Side-chain substitutions in an antibody Fv against a YcgL domain

The starting design is an antibody Fv modelled against the YcgL domain-containing protein BN874_830011 from Gammaproteobacteria. All structures and binding effects here are predicted by computation, not measured in a laboratory.

Target: MQCAIYKSRRKQDTYLYLATKDDFSHIPDPLLKLIGEPVHVMDLDLSPERKLAREDVAEVLRNLRERGWHLQMPRQDDPLAIRH

Starting design, numbered sequentially along each chain: VH: EVQLVESGAEVKKPGSSVKVSCKASGGTFSDYPISWVRQAPGQGLEWMGRINILRDFTRYAQKFQGRVTITADESTSTAYMELSSLRSEDTAVYYCARSLGKSSDSAMGYWGQGTTVTVSS VL: QSALTQPASVSGSLGQSVTISCTGTSSDIGRIIFVSWYQQHPGKAPNLMIYDTTPLSGVSNRFSGSKSGNTASLTISGLQAEDEADYYCSSFYNNTPTVFGGGTKLTVL

The two are predicted to dock like this:
């Protein structure tokens, strides 16, 4: 699954994954207000076999399929986000 | 002016099924998730599930997993909720609700009038 | 676990302010909670009032939302008789289904 990864300018070490590059129309307005206008960092081809240092790939893929986005937050702010 | 119109009240026997319809008008039907929410007499709101037509994804609350089926017919702009193996505790008003935004996380901005389902032995 | 806790009832006199709380469970510590507030009059469908902290268009400015930590709050100032209703918070936590709080009955004295 292709996704685009963006870094928040307002919240340190916070990343937004989008299922459709540059399509922010599926992002809740409160979330955009929280993270600001993020900056594109990279494109990534996610598969179930891929390992992410700070995120559970299965959870990321589910969120991208269900709602079109995934929010990765620093470990202190989201103790449930760290899986492999 | 988004409007959601639900089907009429139903009286059902235990062990049967009910299928409630929700016809949407005003706006693009398939772009916005539809949730189903029920409310038993004197009780609070209970989210049952949601269909995201655009993303071809349906999510159910764990309590209803296996008994509820949520579908949509884009040609008629109509969502459906079917609840099987009815029990007296399923007596409630059943609402459909459309999200404000395209995200499944978006708030439920538009509500149907509610469909009363009564399950009696 | 992914429950939202609201007081069962609150009351206030005409013209006063009331605040209704909505607190996530401890299992969601460290998450950002996006909470919505719904008003429901007897016999009617719920009506969305606040999306996160922002009142919807057409909602009186007497209604305001705020959040801090794991708690969201709905504040109604200048209480009027028509504000007597049930109020529900709702949120989406990461990977959990949408959930409603238990509801708060507001009585205007």
């Amino acid at each position: 699954m292709q996704c685009a990864i963006y870094k928040s300018r307002r919240k340190q070490d916070t990343y937004l994954y989008l299922a459709t590059k540059d399509d922010f129309s599926h992002i809740p307005d409160p979330l955009l207000k929280l993270i600001g206008e993020p900056v594109h960092v990279m494109d990534l081809d996610l598969s179930p076999e891929r390992k992410l240092a700070r995120e559970d790939v299965a959870e990321v893929l589910r969120n991208l399929r269900e709602r079109g986005w995934h929010l990765q937050m620093p470990r202190q702010d989201d103790p449930l986000a760290i899986r492999h | 002016e988004v409007q959601l119109v639900e089907s009429g009240a139903e009286v059902k026997k235990p062990g049967s099924s009910v299928k409630v319809s929700c016809k949407a008008s005003g706006g693009t039907f398939s772009d916005y998730p539809i949730s189903w929410v029920r409310q038993a007499p004197g009780q609070g709101l209970e989210w049952m599930g949601r269909i995201n037509i655009l993303r071809d994804f349906t999510r159910y609350a764990q309590k209803f997993q296996g008994r509820v089926t949520i579908t949509a017919d884009e040609s008629t702009s109509t969502a459906y909720m079917e609840l099987s193996s009815l029990r007296s505790e399923d007596t409630a008003v059943y609402y459909c609700a459309r999200s404000l935004g395209k995200s499944s996380d978006s708030a439920m901005g538009y509500w149907g009038q509610g469909t009363t389902v009564t399950v009696s032995s | 676990q992914s429950a939202l806790t609201q007081p069962a009832s609150v009351s206030g006199s005409l013209g006063q302010s009331v605040t209704i709380s909505c607190t996530g469970t401890s299992s969601d510590i460290g998450r950002i909670i996006f909470v919505s507030w719904y008003q429901q009059h007897p016999g009617k469908a719920p009506n969305l009032m606040i999306y996160d902290t922002t009142p919807l268009s057409g909602v009186s400015n007497r209604f305001s939302g705020s959040k801090s930590g794991n708690t969201a709050s709905l504040t109604i100032s200048g209480l009027q008789a028509e504000d007597e209703a049930d109020y529900y918070c709702s949120s989406f936590y990461n990977n959990t289904p949408t959930v409603f709080g238990g509801g708060t009955k507001l009585t205007v004295l």

The heavy chain gathers around the end of a target helix. Heavy-chain Arg50 and Arg59 form salt bridges with target Glu66, Phe57 lies against it, and Arg55 and Asp105 meet target Arg67. Heavy-chain Lys102 and Ser103 reach a loop at target His26. The light chain covers target Pro30 with Phe34, Tyr51 and Asp52, while its Asn94 and Asn95 hydrogen-bond to target Arg67 and Glu59, respectively.

1. Heavy-chain R55H with light-chain G30M reduces predicted binding relative to the start. Arg55 lies against target Arg67 and hydrogen-bonds to the backbone of target Leu64, which the shorter histidine may not reach. Gly30 only grazes target Asp77 to Pro79. The candidate has no reliable pose, so its new contacts are unknown.

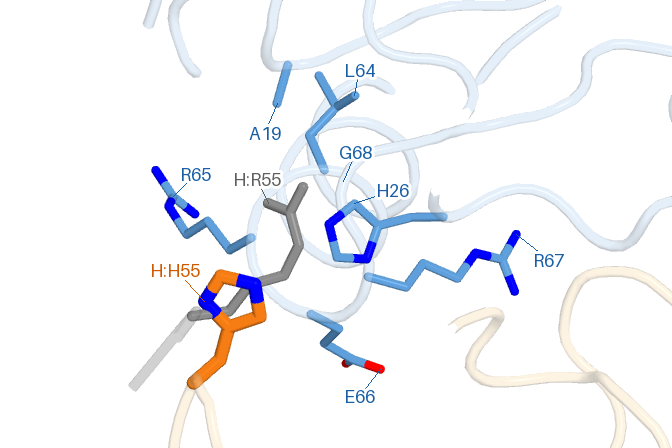
Heavy-chain R55H near target Leu64, Glu66 and Arg67, with the old side chain gray, the new one orange and target residues blue. These views use one predicted model apiece and draw its polar contacts as dashes; some don't hold up in repeat predictions, and the text doesn't count them.

2. Light-chain D52L/N95Y comes out behind the start in the prediction. Asp52 rests on target Pro30, and Asn95 hydrogen-bonds to target Glu59. Bulkier, less polar replacements may fit these sites poorly, but no dependable pose emerges to show it.

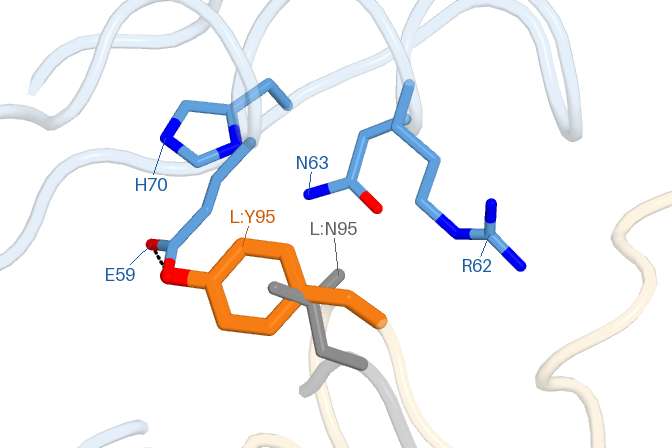
Light-chain N95Y with target Glu59, Arg62, Asn63 and His70.

3. With heavy-chain R55A and light-chain T54W, predicted binding is reduced. Alanine cannot supply arginine's side-chain hydrogen bond to target Leu64, and tryptophan adds bulk where Thr54 has no lasting contact. The Fv's placement is uncertain, and either substitution could be responsible.

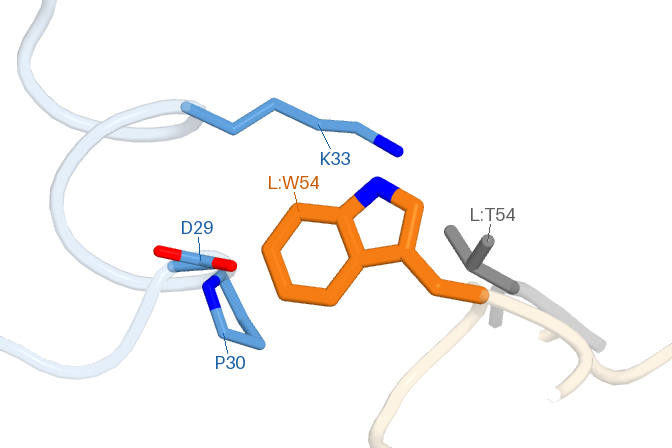
Light-chain T54W, overlaid on the earlier pose, with target Asp29, Pro30 and Lys33.

4. Heavy-chain R55E with light-chain G30H/N95H falls behind in the prediction. Glutamate might pair with target Arg67, but it cannot donate arginine's hydrogen bond and may be repelled by target Glu66. His95 also replaces a partner of target Glu59. No trustworthy pose distinguishes these possibilities, and the start remains the best design so far.

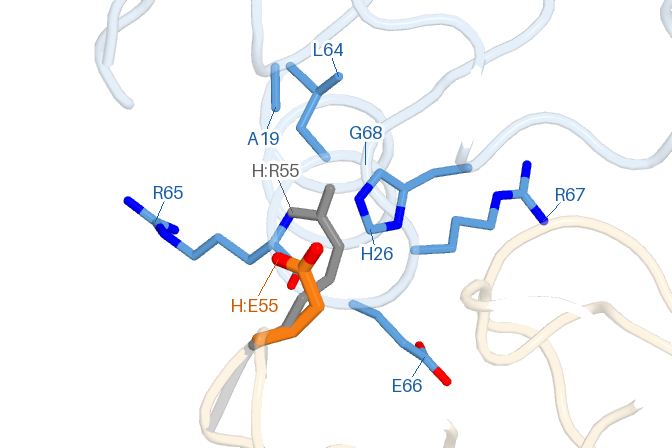
Heavy-chain R55E, overlaid on the earlier pose, with target Leu64, Glu66 and Arg67.

5. Light-chain I29V/Y93G/T96P improves predicted binding. Tyr93 has no steady target contact, whereas Gly93 hydrogen-bonds through its backbone to target Arg67, perhaps because glycine lets the loop approach. Val29 and Pro96 make no lasting contact. The pose shifts: heavy-chain Phe57 and Arg59 settle against target Arg62, and Arg59 hydrogen-bonds to target Asn63, although heavy-chain Asp105 loses its salt bridge. All three substitutions are carried forward.

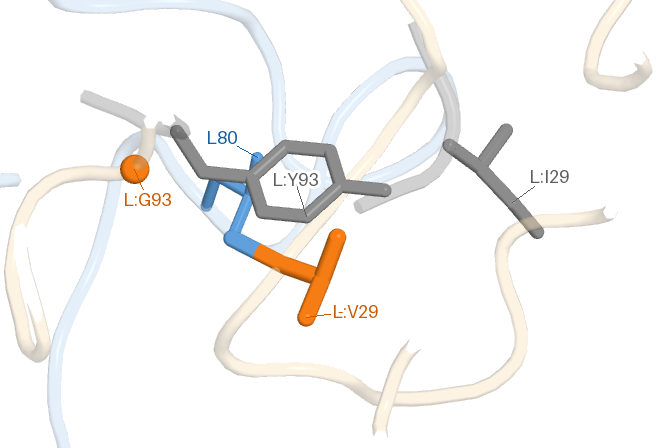
Light-chain I29V/Y93G with target Leu80, the old binder overlaid on the new pose.

6. Light-chain S27R/F92Y comes out behind the best design so far in the prediction. Tyr92 keeps phenylalanine's contact with target Trp69 and adds target Arg67. However, Arg27, replacing a serine with no steady contact, lies near target Arg75, as light-chain Arg31 now does. Repulsion among these positive charges may outweigh the added packing.

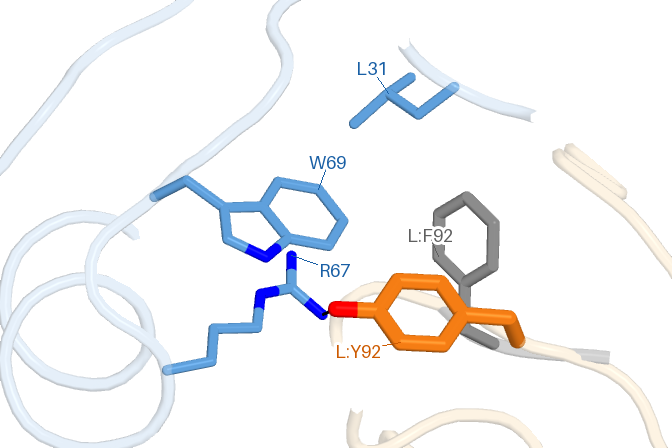
Light-chain F92Y with target Leu31, Arg67 and Trp69.

7. For heavy-chain I53L with light-chain G30R/I33L, predicted binding is reduced. Arg30 gains a salt bridge to target Glu59, though it approaches target Arg75. Ile33 nestles against target Leu31 and Leu34, but in the shifted pose Leu33 meets target Leu71 and Met73 instead. Hydrogen bonds to target Asn63 disappear, which may help explain the loss. Heavy-chain position 53 makes no steady contact either way.

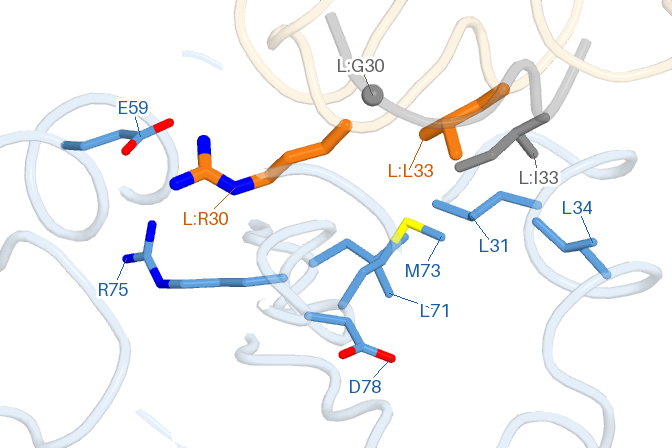
Light-chain G30R/I33L with target Leu31, Leu34, Glu59, Leu71, Met73 and Arg75.

8. Light-chain V29I/G93Y, restoring two starting residues, comes out behind in the prediction. Ile29 just brushes target Gln76, and Tyr93 grazes target Arg67 without glycine's backbone hydrogen bond. The pose moves, and light-chain Asn94 loses its bond to target Asn63. Pro96 alone therefore does not reproduce candidate 5's gain. The contacts point to Gly93, though Val29 may contribute.

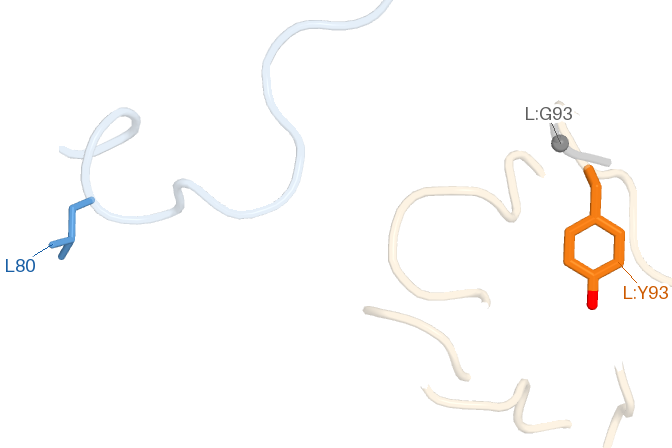
Light-chain G93Y with target Leu80.

9. Heavy-chain S99I with light-chain G30R comes out ahead in the prediction. Where glycine has no steady contact, Arg30 forms a salt bridge with target Glu55 and lies against target Met73, despite nearby target Arg75. The pose shifts, adding packing between heavy-chain Arg50 and target Glu66. Ile99, like the serine, has no lasting target contact and may act by shaping its loop. Given candidate 7, any benefit of Arg30 seems to depend on the accompanying substitutions. Both are carried forward.

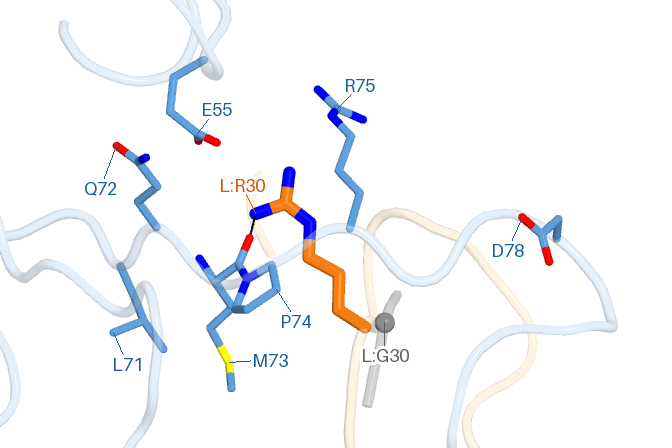
Light-chain G30R with target Glu55, Met73 and Arg75.

10. Heavy-chain R50S/R55G with light-chain Y51A greatly reduces predicted binding against the new best design so far. The candidate strips away the arginines holding target Glu66 and Arg67, along with a ring covering target Pro30. No reliable pose remains, plausibly because small side chains replace neither the charge nor the packing.

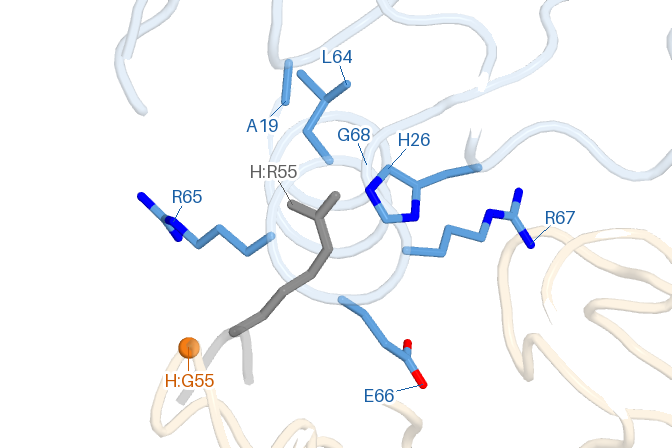
Heavy-chain R55G with target Leu64, Glu66 and Arg67.

11. Heavy-chain R55Y with light-chain P97D falls far behind in the prediction. Tyr55 keeps arginine's packing against target Glu66 and Arg67, adds target Gly68 and hydrogen-bonds to the Arg67 backbone. Asp97 loses proline's faint contacts. Meanwhile the pose shifts, breaking the salt bridge from heavy-chain Arg50 to target Glu66, a loss that may outweigh the local gains.

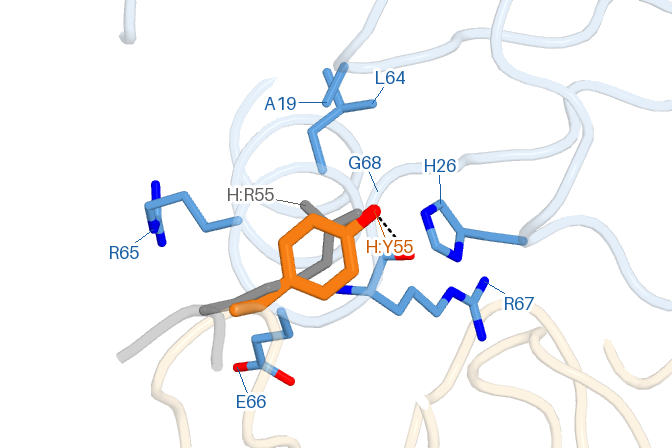
Heavy-chain R55Y with target Glu66, Arg67 and Gly68.

12. With heavy-chain S103M and light-chain N95W, predicted binding is sharply reduced. Met103 presses against target His26 and Ile27, which serine only skims, but Trp95 loses asparagine's light contact with target Glu59 and Arg62. Heavy-chain Arg50, Lys102 and Asp105 lose packing against target Glu66, His26 and Trp69, respectively, suggesting that the added bulk disturbs the wider fit.

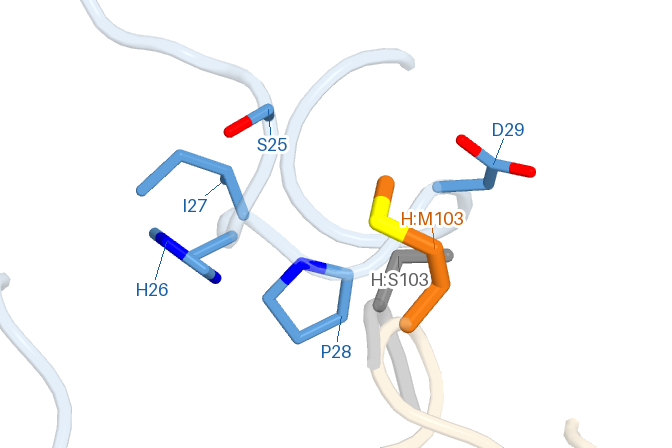
Heavy-chain S103M with target Ser25 to Asp29.

13. Light-chain R30S/Y51I reduces predicted binding. Serine gives up arginine's contacts with target Glu55 and Met73, and isoleucine scarcely reaches target Pro30, where the tyrosine rests. New light-chain packing against target Leu31 apparently does not compensate.

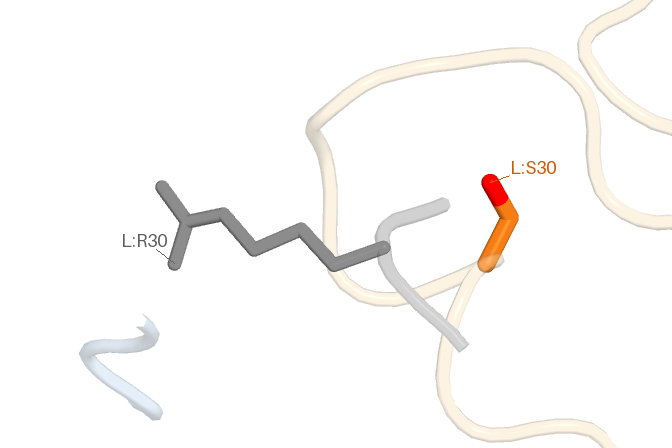
Light-chain R30S, with the old binder overlaid on the new pose.

14. Heavy-chain F57Q with light-chain R30Q comes out far behind in the prediction. Gln57 still meets target Arg65 and Glu66 but loses the ring's contact with target Arg62. Uncharged Gln30 keeps none of arginine's contacts, and heavy-chain Arg59 loses its hydrogen bond to target Asn63. Loosening both chains together may explain the size of the drop.

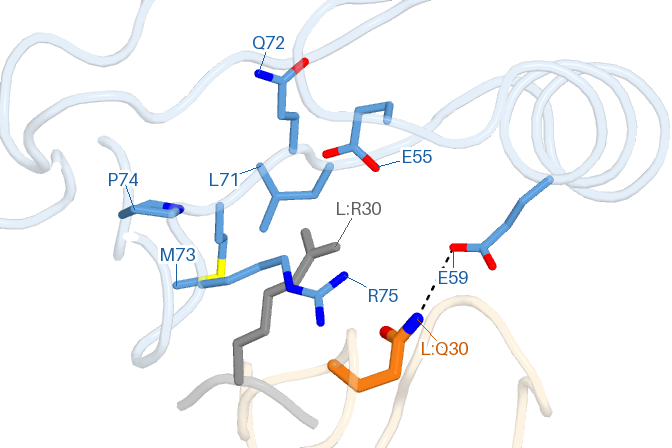
Light-chain R30Q with target Glu55, Glu59, Met73 and Arg75.

15. Heavy-chain F57T with light-chain R30L/R31K leaves predicted binding greatly reduced. Thr57 also misses target Arg62. Leu30 finds target Leu71 but cannot form a salt bridge, and neither it nor Lys31 retains the arginines' packing against target Met73. At position 31, positive charge alone seems insufficient to hold that contact.

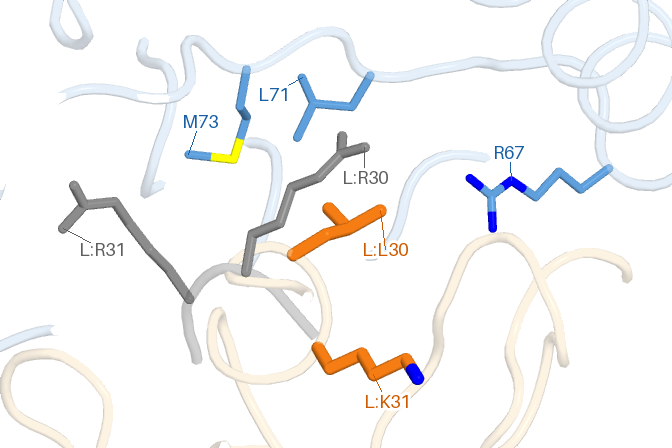
Light-chain R30L/R31K with target Arg67, Leu71 and Met73, the old binder overlaid on the new pose.

16. Heavy-chain S103M with light-chain R31T ends up behind in the prediction. Methionine now rests on target Ser25, while the short threonine only grazes target Met73. Losing Arg31's packing there is a plausible cost, although Met103 also appears in candidate 12 and may share responsibility.

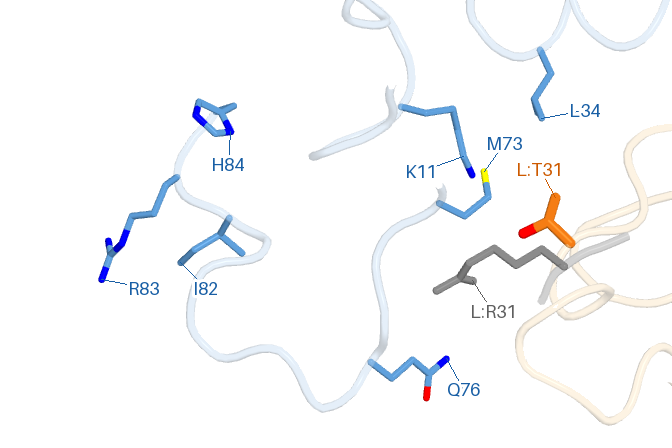
Light-chain R31T with target Lys11, Leu34, Met73 and Gln76.

17. With heavy-chain G101T and light-chain T98V, predicted binding is improved. Neither position steadily touches the target before or after. Heavy-chain Lys102 trades packing against target His26 for a hydrogen bond from its own backbone, but the contacts do not clearly explain the gain. Both substitutions are kept.

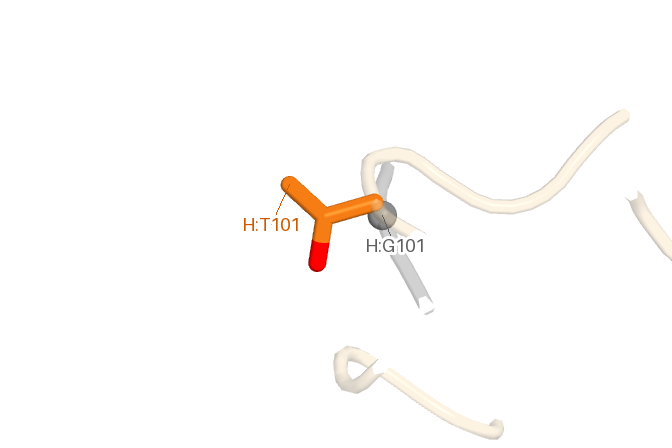
Close-up of heavy-chain G101T.

Candidate 17 is the best design overall, far ahead of the start in predicted binding and with a confidently modelled interface. It carries heavy-chain S99I/G101T and light-chain I29V/G30R/Y93G/T96P/T98V.

Final design: VH: EVQLVESGAEVKKPGSSVKVSCKASGGTFSDYPISWVRQAPGQGLEWMGRINILRDFTRYAQKFQGRVTITADESTSTAYMELSSLRSEDTAVYYCARILTKSSDSAMGYWGQGTTVTVSS VL: QSALTQPASVSGSLGQSVTISCTGTSSDVRRIIFVSWYQQHPGKAPNLMIYDTTPLSGVSNRFSGSKSGNTASLTISGLQAEDEADYYCSSFGNNPPVVFGGGTKLTVL

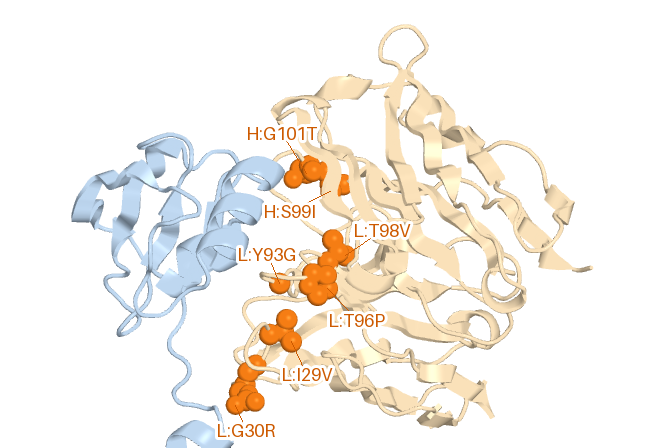
The final complex, with the target pale blue, the binder pale orange and side chains that differ from the start as orange spheres.

The predictions favor a binder that surrounds the target helix from Glu59 to Arg67. On the heavy chain, this means arginines at 50 and 59 to pair with target Glu66, an aromatic ring at 57 to reach target Arg62, and arginine at 55 against target Arg67. On the light chain, it means glycine at 93, whose backbone meets target Arg67, and compact polar asparagines at 94 and 95.

Beside that helix, the predictions favor nonpolar light-chain surfaces: Phe34 and Tyr51 over target Pro30, Ile33 against target Leu31 and Leu34, and Phe92 against target Trp69. They also favor long arginines at light-chain 30 and 31. Arg31 lies against target Met73, while Arg30's partner varies and is target Asp77 in the final model.

Because substitutions come in groups, these preferences remain inferences. The predictions weigh against trimming the side chains around target Glu66 and Pro30, placing bulky rings at light-chain 95, and crowding further positive charge near target Arg75. They also disfavor gaining a local contact at the expense of the network around target Asn63 and Glu66.